# Sequence variants of a minibinder against a Bacillales transglycosylase

The starting design was an 85-residue minibinder that laid one strand alongside a Bacillales transglycosylase and rested two helices on the adjoining surface.

Target sequence: MTQPLTAICDQCGKITDVVFKQRHHPNKVQETFFKCEHCHYHYTSFVTDSKVRKMQRNKDKLPVYEVDKRMELQTQINNRMGTLKYNLIQFGRADL

Starting sequence: GKEEFEVPVGNITLRFEVDFSESELVIRIYIRAKSPNVSEREKKRALRELLNANGYPGNLFWRILRILQEKGVEEARKEVERELQ

Predicted starting complex, target first:
Amino acid sequence: MTQPLTAICDQCGKITDVVFKQRHHPNKVQETFFKCEHCHYHYTSFVTDSKVRKMQRNKDKLPVYEVDKRMELQTQINNRMGTLKYNLIQFGRADL
Amino acid sequence: GKEEFEVPVGNITLRFEVDFSESELVIRIYIRAKSPNVSEREKKRALRELLNANGYPGNLFWRILRILQEKGVEEARKEVERELQ
């Protein structure tokens, strides 16, 4: 049995299919989001820029035994993604 | 252009539909049990692994999405198959 990804919308309370879209913003910022199919509320899932994407590639190059370095880099990635997401949602642009 | 590929995750299969046909990338995700004996708990676990927004396991989903953007669907499909070998 095949079923689509769904969620309960926090704004309208109805069940919506989750259809991810990607939007490009200035300064190489990429946003992945979905909208409630009923009330059209915009849910930003994650936001990256060139620096986040480079940090991820750098983390991928580290040997798995470099636990501390990988964890520090993952923390930096998560922190920057959080900042980009916050800025995009609050101010309409991530590149502050 | 519309492309599809599947990712087995334990006892379920995730099917990605990726549509490049208009002004934006659209990704739909579908869940299929590999057998009628797959529980709702197993389905929820696979969803949680895919949708964990706090970085992990978003690492794999991110990497797939990054490869889709930089190299296209065929390279993304190959990467998923390599991870699951």

In the binder's third strand, Ile27, Ile29 and Ile31 formed backbone hydrogen bonds with target Phe20, Leu5 and Gln3, respectively. Its first helix also met Leu5 and Phe20, while its second covered target Phe46 and reached the charged Arg57 and Asp60. All structures were computed, so every effect on binding is a prediction rather than a measurement. Each candidate was compared with the best design up to that point, termed the parent sequence.

1. The first candidate combined Val26→Asp, Ile27→Asp and Gly55→Arg. Val26 had rested on target Lys21, Ile27 had paired with Phe20, and loop residue Gly55 had grazed Asn78. Predicted binding was weaker. The binder could not be placed reliably, possibly because adjacent carboxylates unsettled the pairing strand, although no edit was isolated.

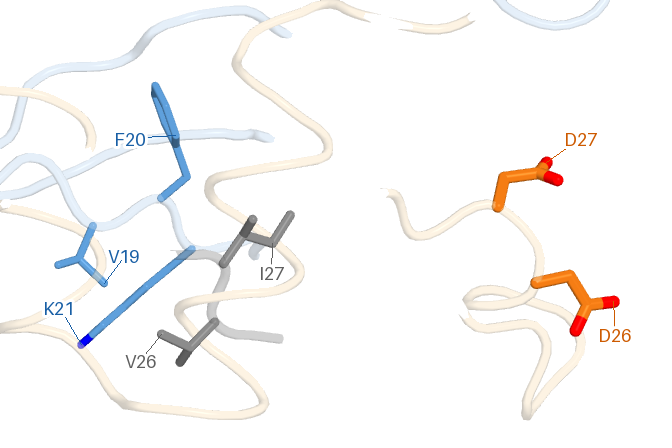
Ile27→Asp and Val26→Asp overlaid on the parent pose near target Val19, Phe20 and Lys21, with old side chains gray, new ones orange and target residues blue. Only one of the repeated predictions is pictured each time, with dashes for its possible hydrogen bonds; the text counts only contacts that most of the models share.

2. Tyr30→Val replaced a strand residue lying across target Thr2, Gln3 and Pro4. The candidate ranked worse, and its position on the target was uncertain. Valine suits strands, but was probably too small to cover this stretch as the ring had.

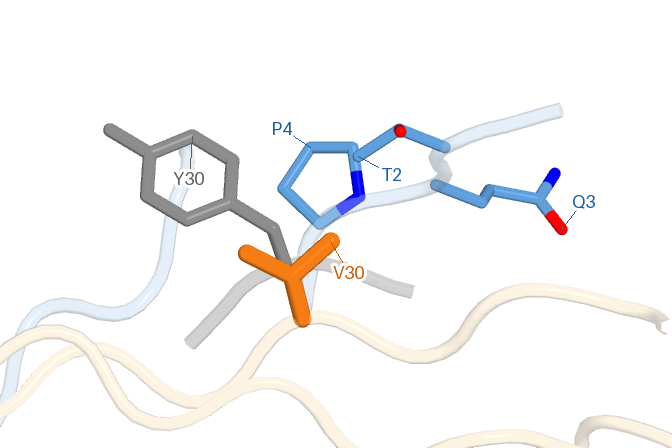
Tyr30→Val beside target Thr2, Gln3 and Pro4.

3. Tyr30→His altered the same ring, together with Glu24→Trp in a loop and Glu70→Gln in the second helix. The glutamates had formed salt bridges with target Lys21 and Arg57, respectively. Predicted affinity was lower, and no dependable binding mode emerged. The smaller ring or either lost charge could have contributed.

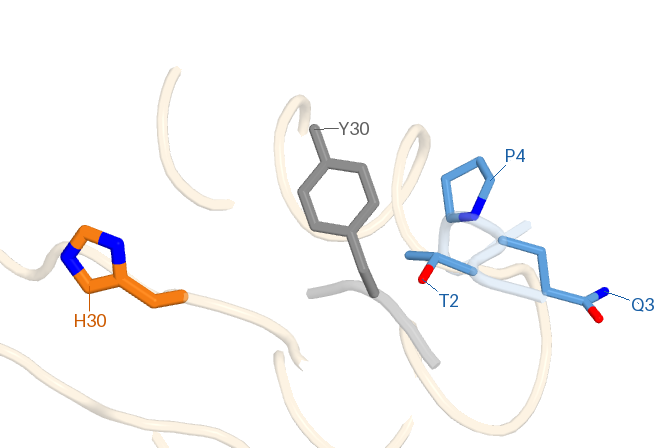
Tyr30→His overlaid on the parent pose, with target Thr2, Gln3 and Pro4.

4. Arg28→Glu reversed the charge of a strand residue that lay against target Val19. The edit was predicted to be deleterious. With the complex poorly defined, the cause was unclear, though arginine's long side chain or positive charge may have suited this site.

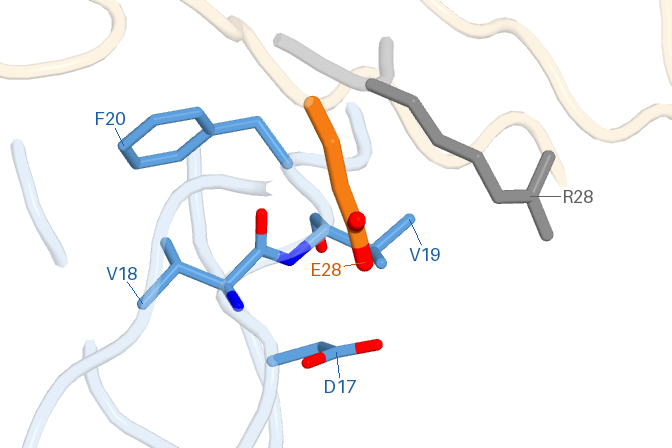
Arg28→Glu overlaid on the parent pose, near target Asp17, Val18, Val19 and Phe20.

5. Leu25→Tyr, Arg28→Phe and Asn54→Ser were made together. Loop residue Leu25 had met target Gln22 through packing and a backbone hydrogen bond, Arg28 had touched Val19, and Asn54 had brushed Asn78. The combination was predicted to diminish binding. It yielded no trustworthy contacts from which to assign a cause.

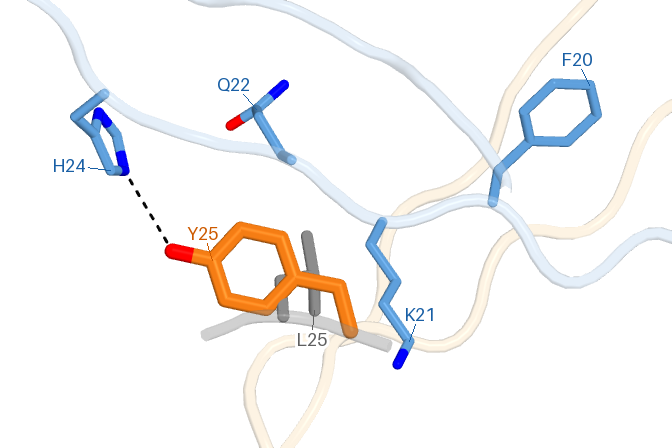
Leu25→Tyr near target Phe20, Lys21, Gln22 and His24.

6. Leu47→Gln introduced an amide where the first helix touched target Leu5. Predicted affinity was higher, and this candidate became the parent sequence. Glutamine kept the Leu5 contact and hydrogen-bonded to the backbone of target Thr6, suggesting that its methylene groups preserved packing while its tip found a polar partner.

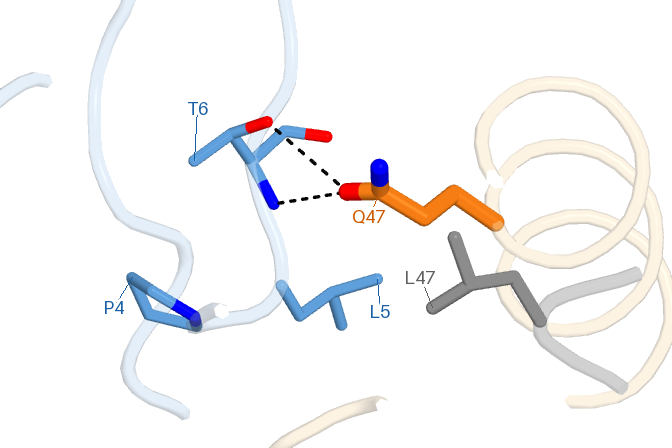
Leu47→Gln with target Pro4, Leu5 and Thr6.

7. Ile27→Ser changed only the strand residue paired with target Phe20. Predicted binding was far weaker, and the binder's placement became unreliable. Serine can make the same backbone bonds, so the loss probably reflected a need for a nonpolar, strand-favoring side chain to hold that backbone in position.

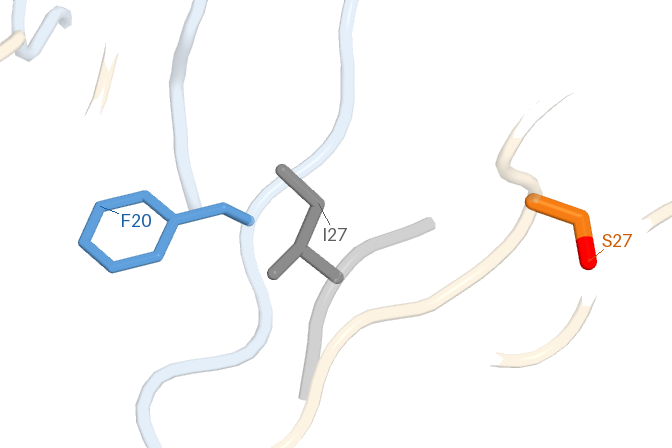
Ile27→Ser overlaid on the parent pose beside target Phe20.

8. Arg15→Ile altered a second-strand residue in marginal contact with target Thr2. The candidate ranked far better and was carried forward. Isoleucine made equally little contact, but binder Trp62 and Leu65 now reached target Phe20, and Trp62 also met Ser45. Some contacts disappeared, including the backbone bond between binder Leu25 and target Gln22. The benefit was probably indirect, perhaps arising from a β-branched residue steadying the binder's sheet.

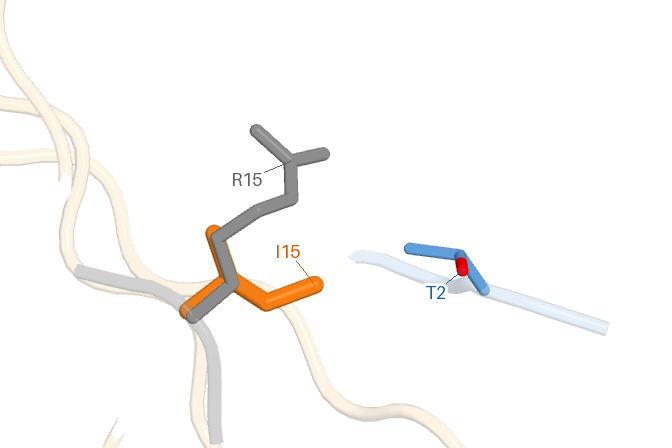
Arg15→Ile near target Thr2.

9. Ala53→Gly removed a methyl group from a loop residue with no persistent target contact. This was predicted to boost binding greatly, and the edit was retained. The binder shifted, bringing Gly53 just within reach of target Ser45 and Phe46, and binder Leu51 onto target Ala7 and Val18. Binder Gln47 lost its hydrogen bonding to Thr6. Glycine's small size and backbone freedom may have let the first helix seat more favorably.

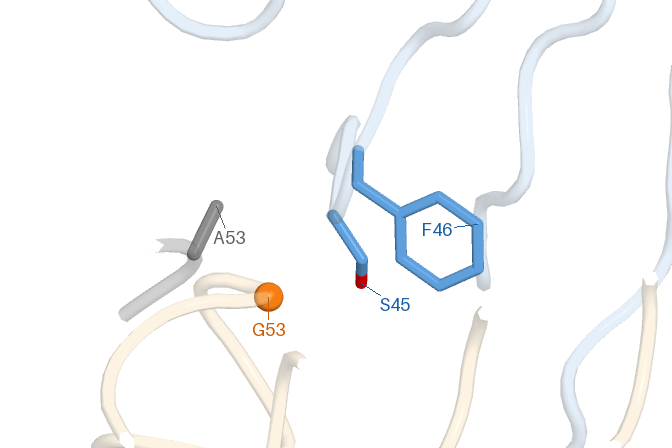
Ala53→Gly near target Ser45 and Phe46, with the previous binder overlaid on the new pose.

10. The next candidate carried Ile27→Ala, Ile31→Arg and Leu50→Ala. Ile27 had both paired with and leaned on target Phe20, Ile31 had paired with Gln3, and Leu50 in the first helix had skimmed Leu5, Phe20 and Ser45. Predicted affinity was much lower, with no well-defined complex. Removing several branched hydrophobic residues may have undermined the strand and helix, but their separate effects were unresolved.

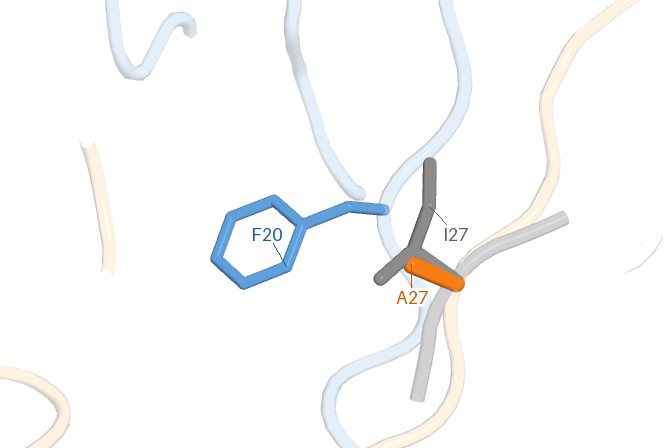
Ile27→Ala beside target Phe20.

11. Pro57→Leu, Leu65→Val and Arg66→Asp all fell in the second helix. Pro57 had lacked a stable target partner, and Leu65 had touched target Gln22 and Phe46. Arg66 had lain against target Arg53 and Gln56, forming a salt bridge with Asp60 but sitting near the like-charged Arg57. Together the edits were predicted to be beneficial, and all entered the parent sequence. Leu57 remained off the interface, Val65 kept Phe46, and Asp66 kept Arg53. Elsewhere, binder Leu50 gained packing with target Leu5 and binder Asn59 a hydrogen bond to Gln74, while binder Glu70 lost its salt bridge. Reduced charge repulsion may have helped, although no single edit could be credited.

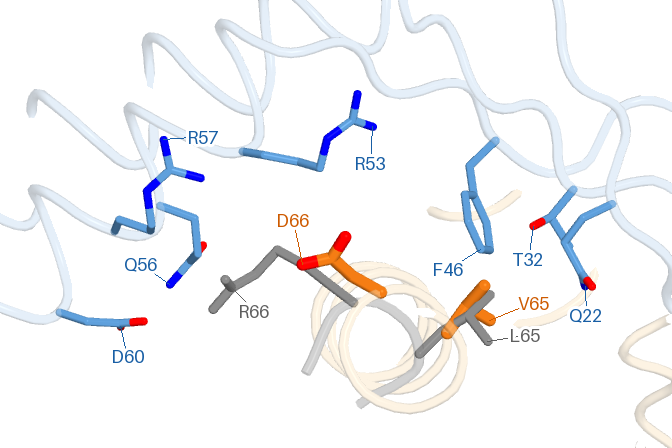
Arg66→Asp and Leu65→Val with target Gln22, Phe46, Arg53, Gln56, Arg57 and Asp60.

12. Val26→Trp enlarged the strand residue resting on target Lys21. Predicted binding was essentially unchanged, so the parent sequence stood. Tryptophan additionally reached target Val19, but binder Glu24 lost its packing and salt bridge with Lys21, which may have offset the gain.

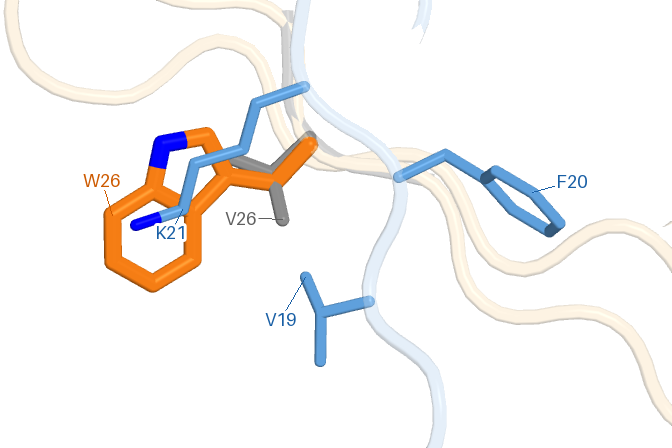
Val26→Trp near target Val19, Phe20 and Lys21.

13. Ile27→Val shortened the residue paired with target Phe20 by one carbon. The edit was predicted to be neutral and was not kept. The backbone bond persisted, consistent with valine supplying the nonpolar, β-branched character that serine lacked.

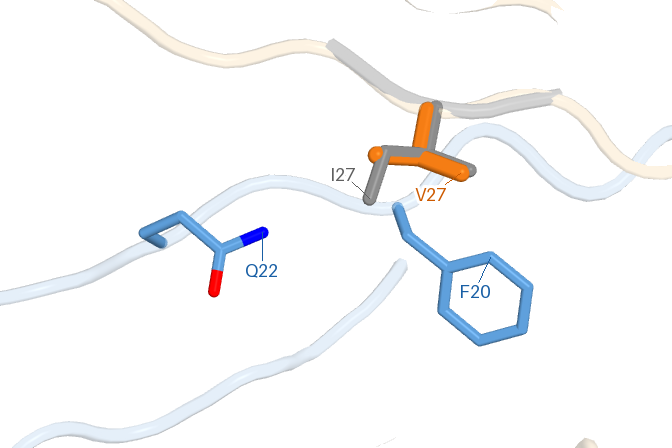
Ile27→Val with target Phe20 and Gln22.

14. Leu25→Arg was combined with Asn59→Ala and Phe61→Leu in the second helix. Leu25 had contacted target Gln22, Asn59 had hydrogen-bonded to Gln74, and Phe61 had sat against Phe20 and Phe46. This candidate ranked far worse. Arg25 found no lasting partner and Ala59 only brushed target Gln74 and Asn78, while Leu61 still touched both rings. Binder Glu24 and Leu50 also lost their contacts with target Lys21 and Leu5. Lost polar bonds and poorer packing may both have mattered.

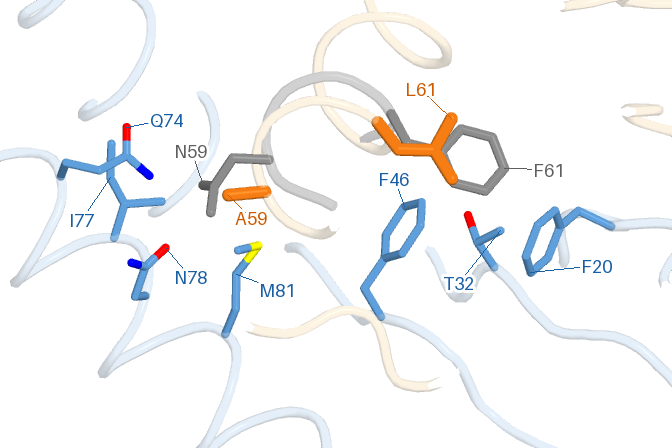
Phe61→Leu and Asn59→Ala with target Phe20, Phe46, Gln74 and Asn78.

15. Lys43→Arg changed a first-helix residue that scarcely reached target Gln3. Predicted affinity was about the same, and lysine was retained. Arginine lay against Gln3 and hydrogen-bonded to it, but such a bond may gain little over hydrogen bonding to water.

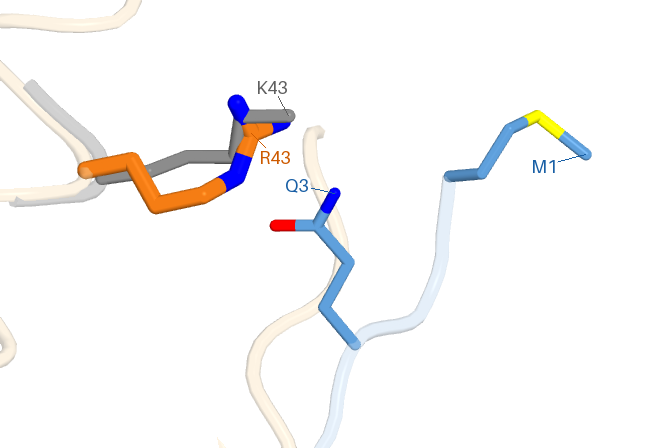
Lys43→Arg near target Met1 and Gln3.

16. Ile31→Leu moved the side-chain branch of the strand residue paired with target Gln3. The candidate ranked about level with the parent sequence and was not adopted. Leucine preserved the backbone bond and added contact with target Leu5, suggesting that either hydrophobic isomer sufficed.

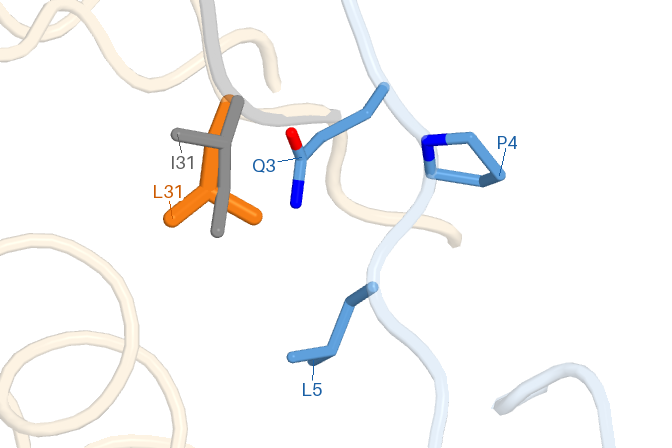
Ile31→Leu with target Gln3, Pro4 and Leu5.

The best design was candidate 11, which carried Arg15→Ile, Leu47→Gln, Ala53→Gly, Pro57→Leu, Leu65→Val and Arg66→Asp. It ranked far better than the starting design, and its interface was predicted with confidence.

Final sequence: GKEEFEVPVGNITLIFEVDFSESELVIRIYIRAKSPNVSEREKKRAQRELLNGNGYLGNLFWRIVDILQEKGVEEARKEVERELQ

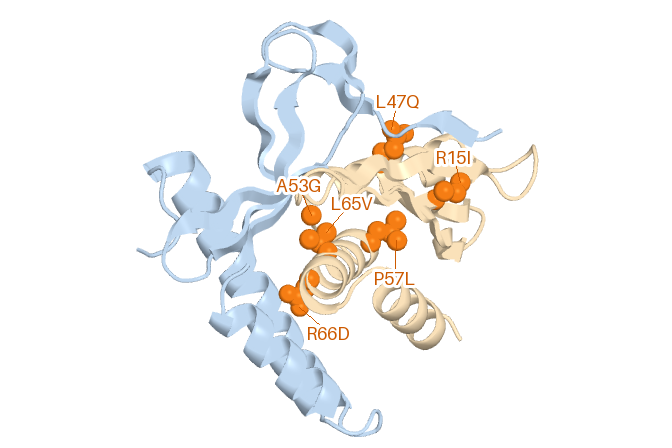
The final complex, with the target pale blue, the binder pale orange and side chains differing from the start as orange spheres.

Overall, the predictions favored a binder strand pairing through positions 27, 29 and 31 with target Phe20, Leu5 and Gln3. They favored isoleucine or valine at 27, arginine at 28, tyrosine at 30, and isoleucine or leucine at 31. Hydrophobic helix residues completed the interface, with binder Leu50 and Leu51 around target Leu5, and Phe61, Trp62 and Val65 around target Phe46. Binder Glu24 and Asn59 supplied polar links to target Lys21 and Gln74, and glutamine was preferred to leucine at binder position 47.

The largest predicted gains came from isoleucine at 15 and glycine at 53, which hardly touched the target, whereas extra contacts at 26, 31 and 43 brought no clear benefit. The predictions argued against serine at 27, glutamate at 28 and valine at 30. Less directly, they also argued against combinations that put charges in place of the hydrophobic residues in and beside the pairing strand.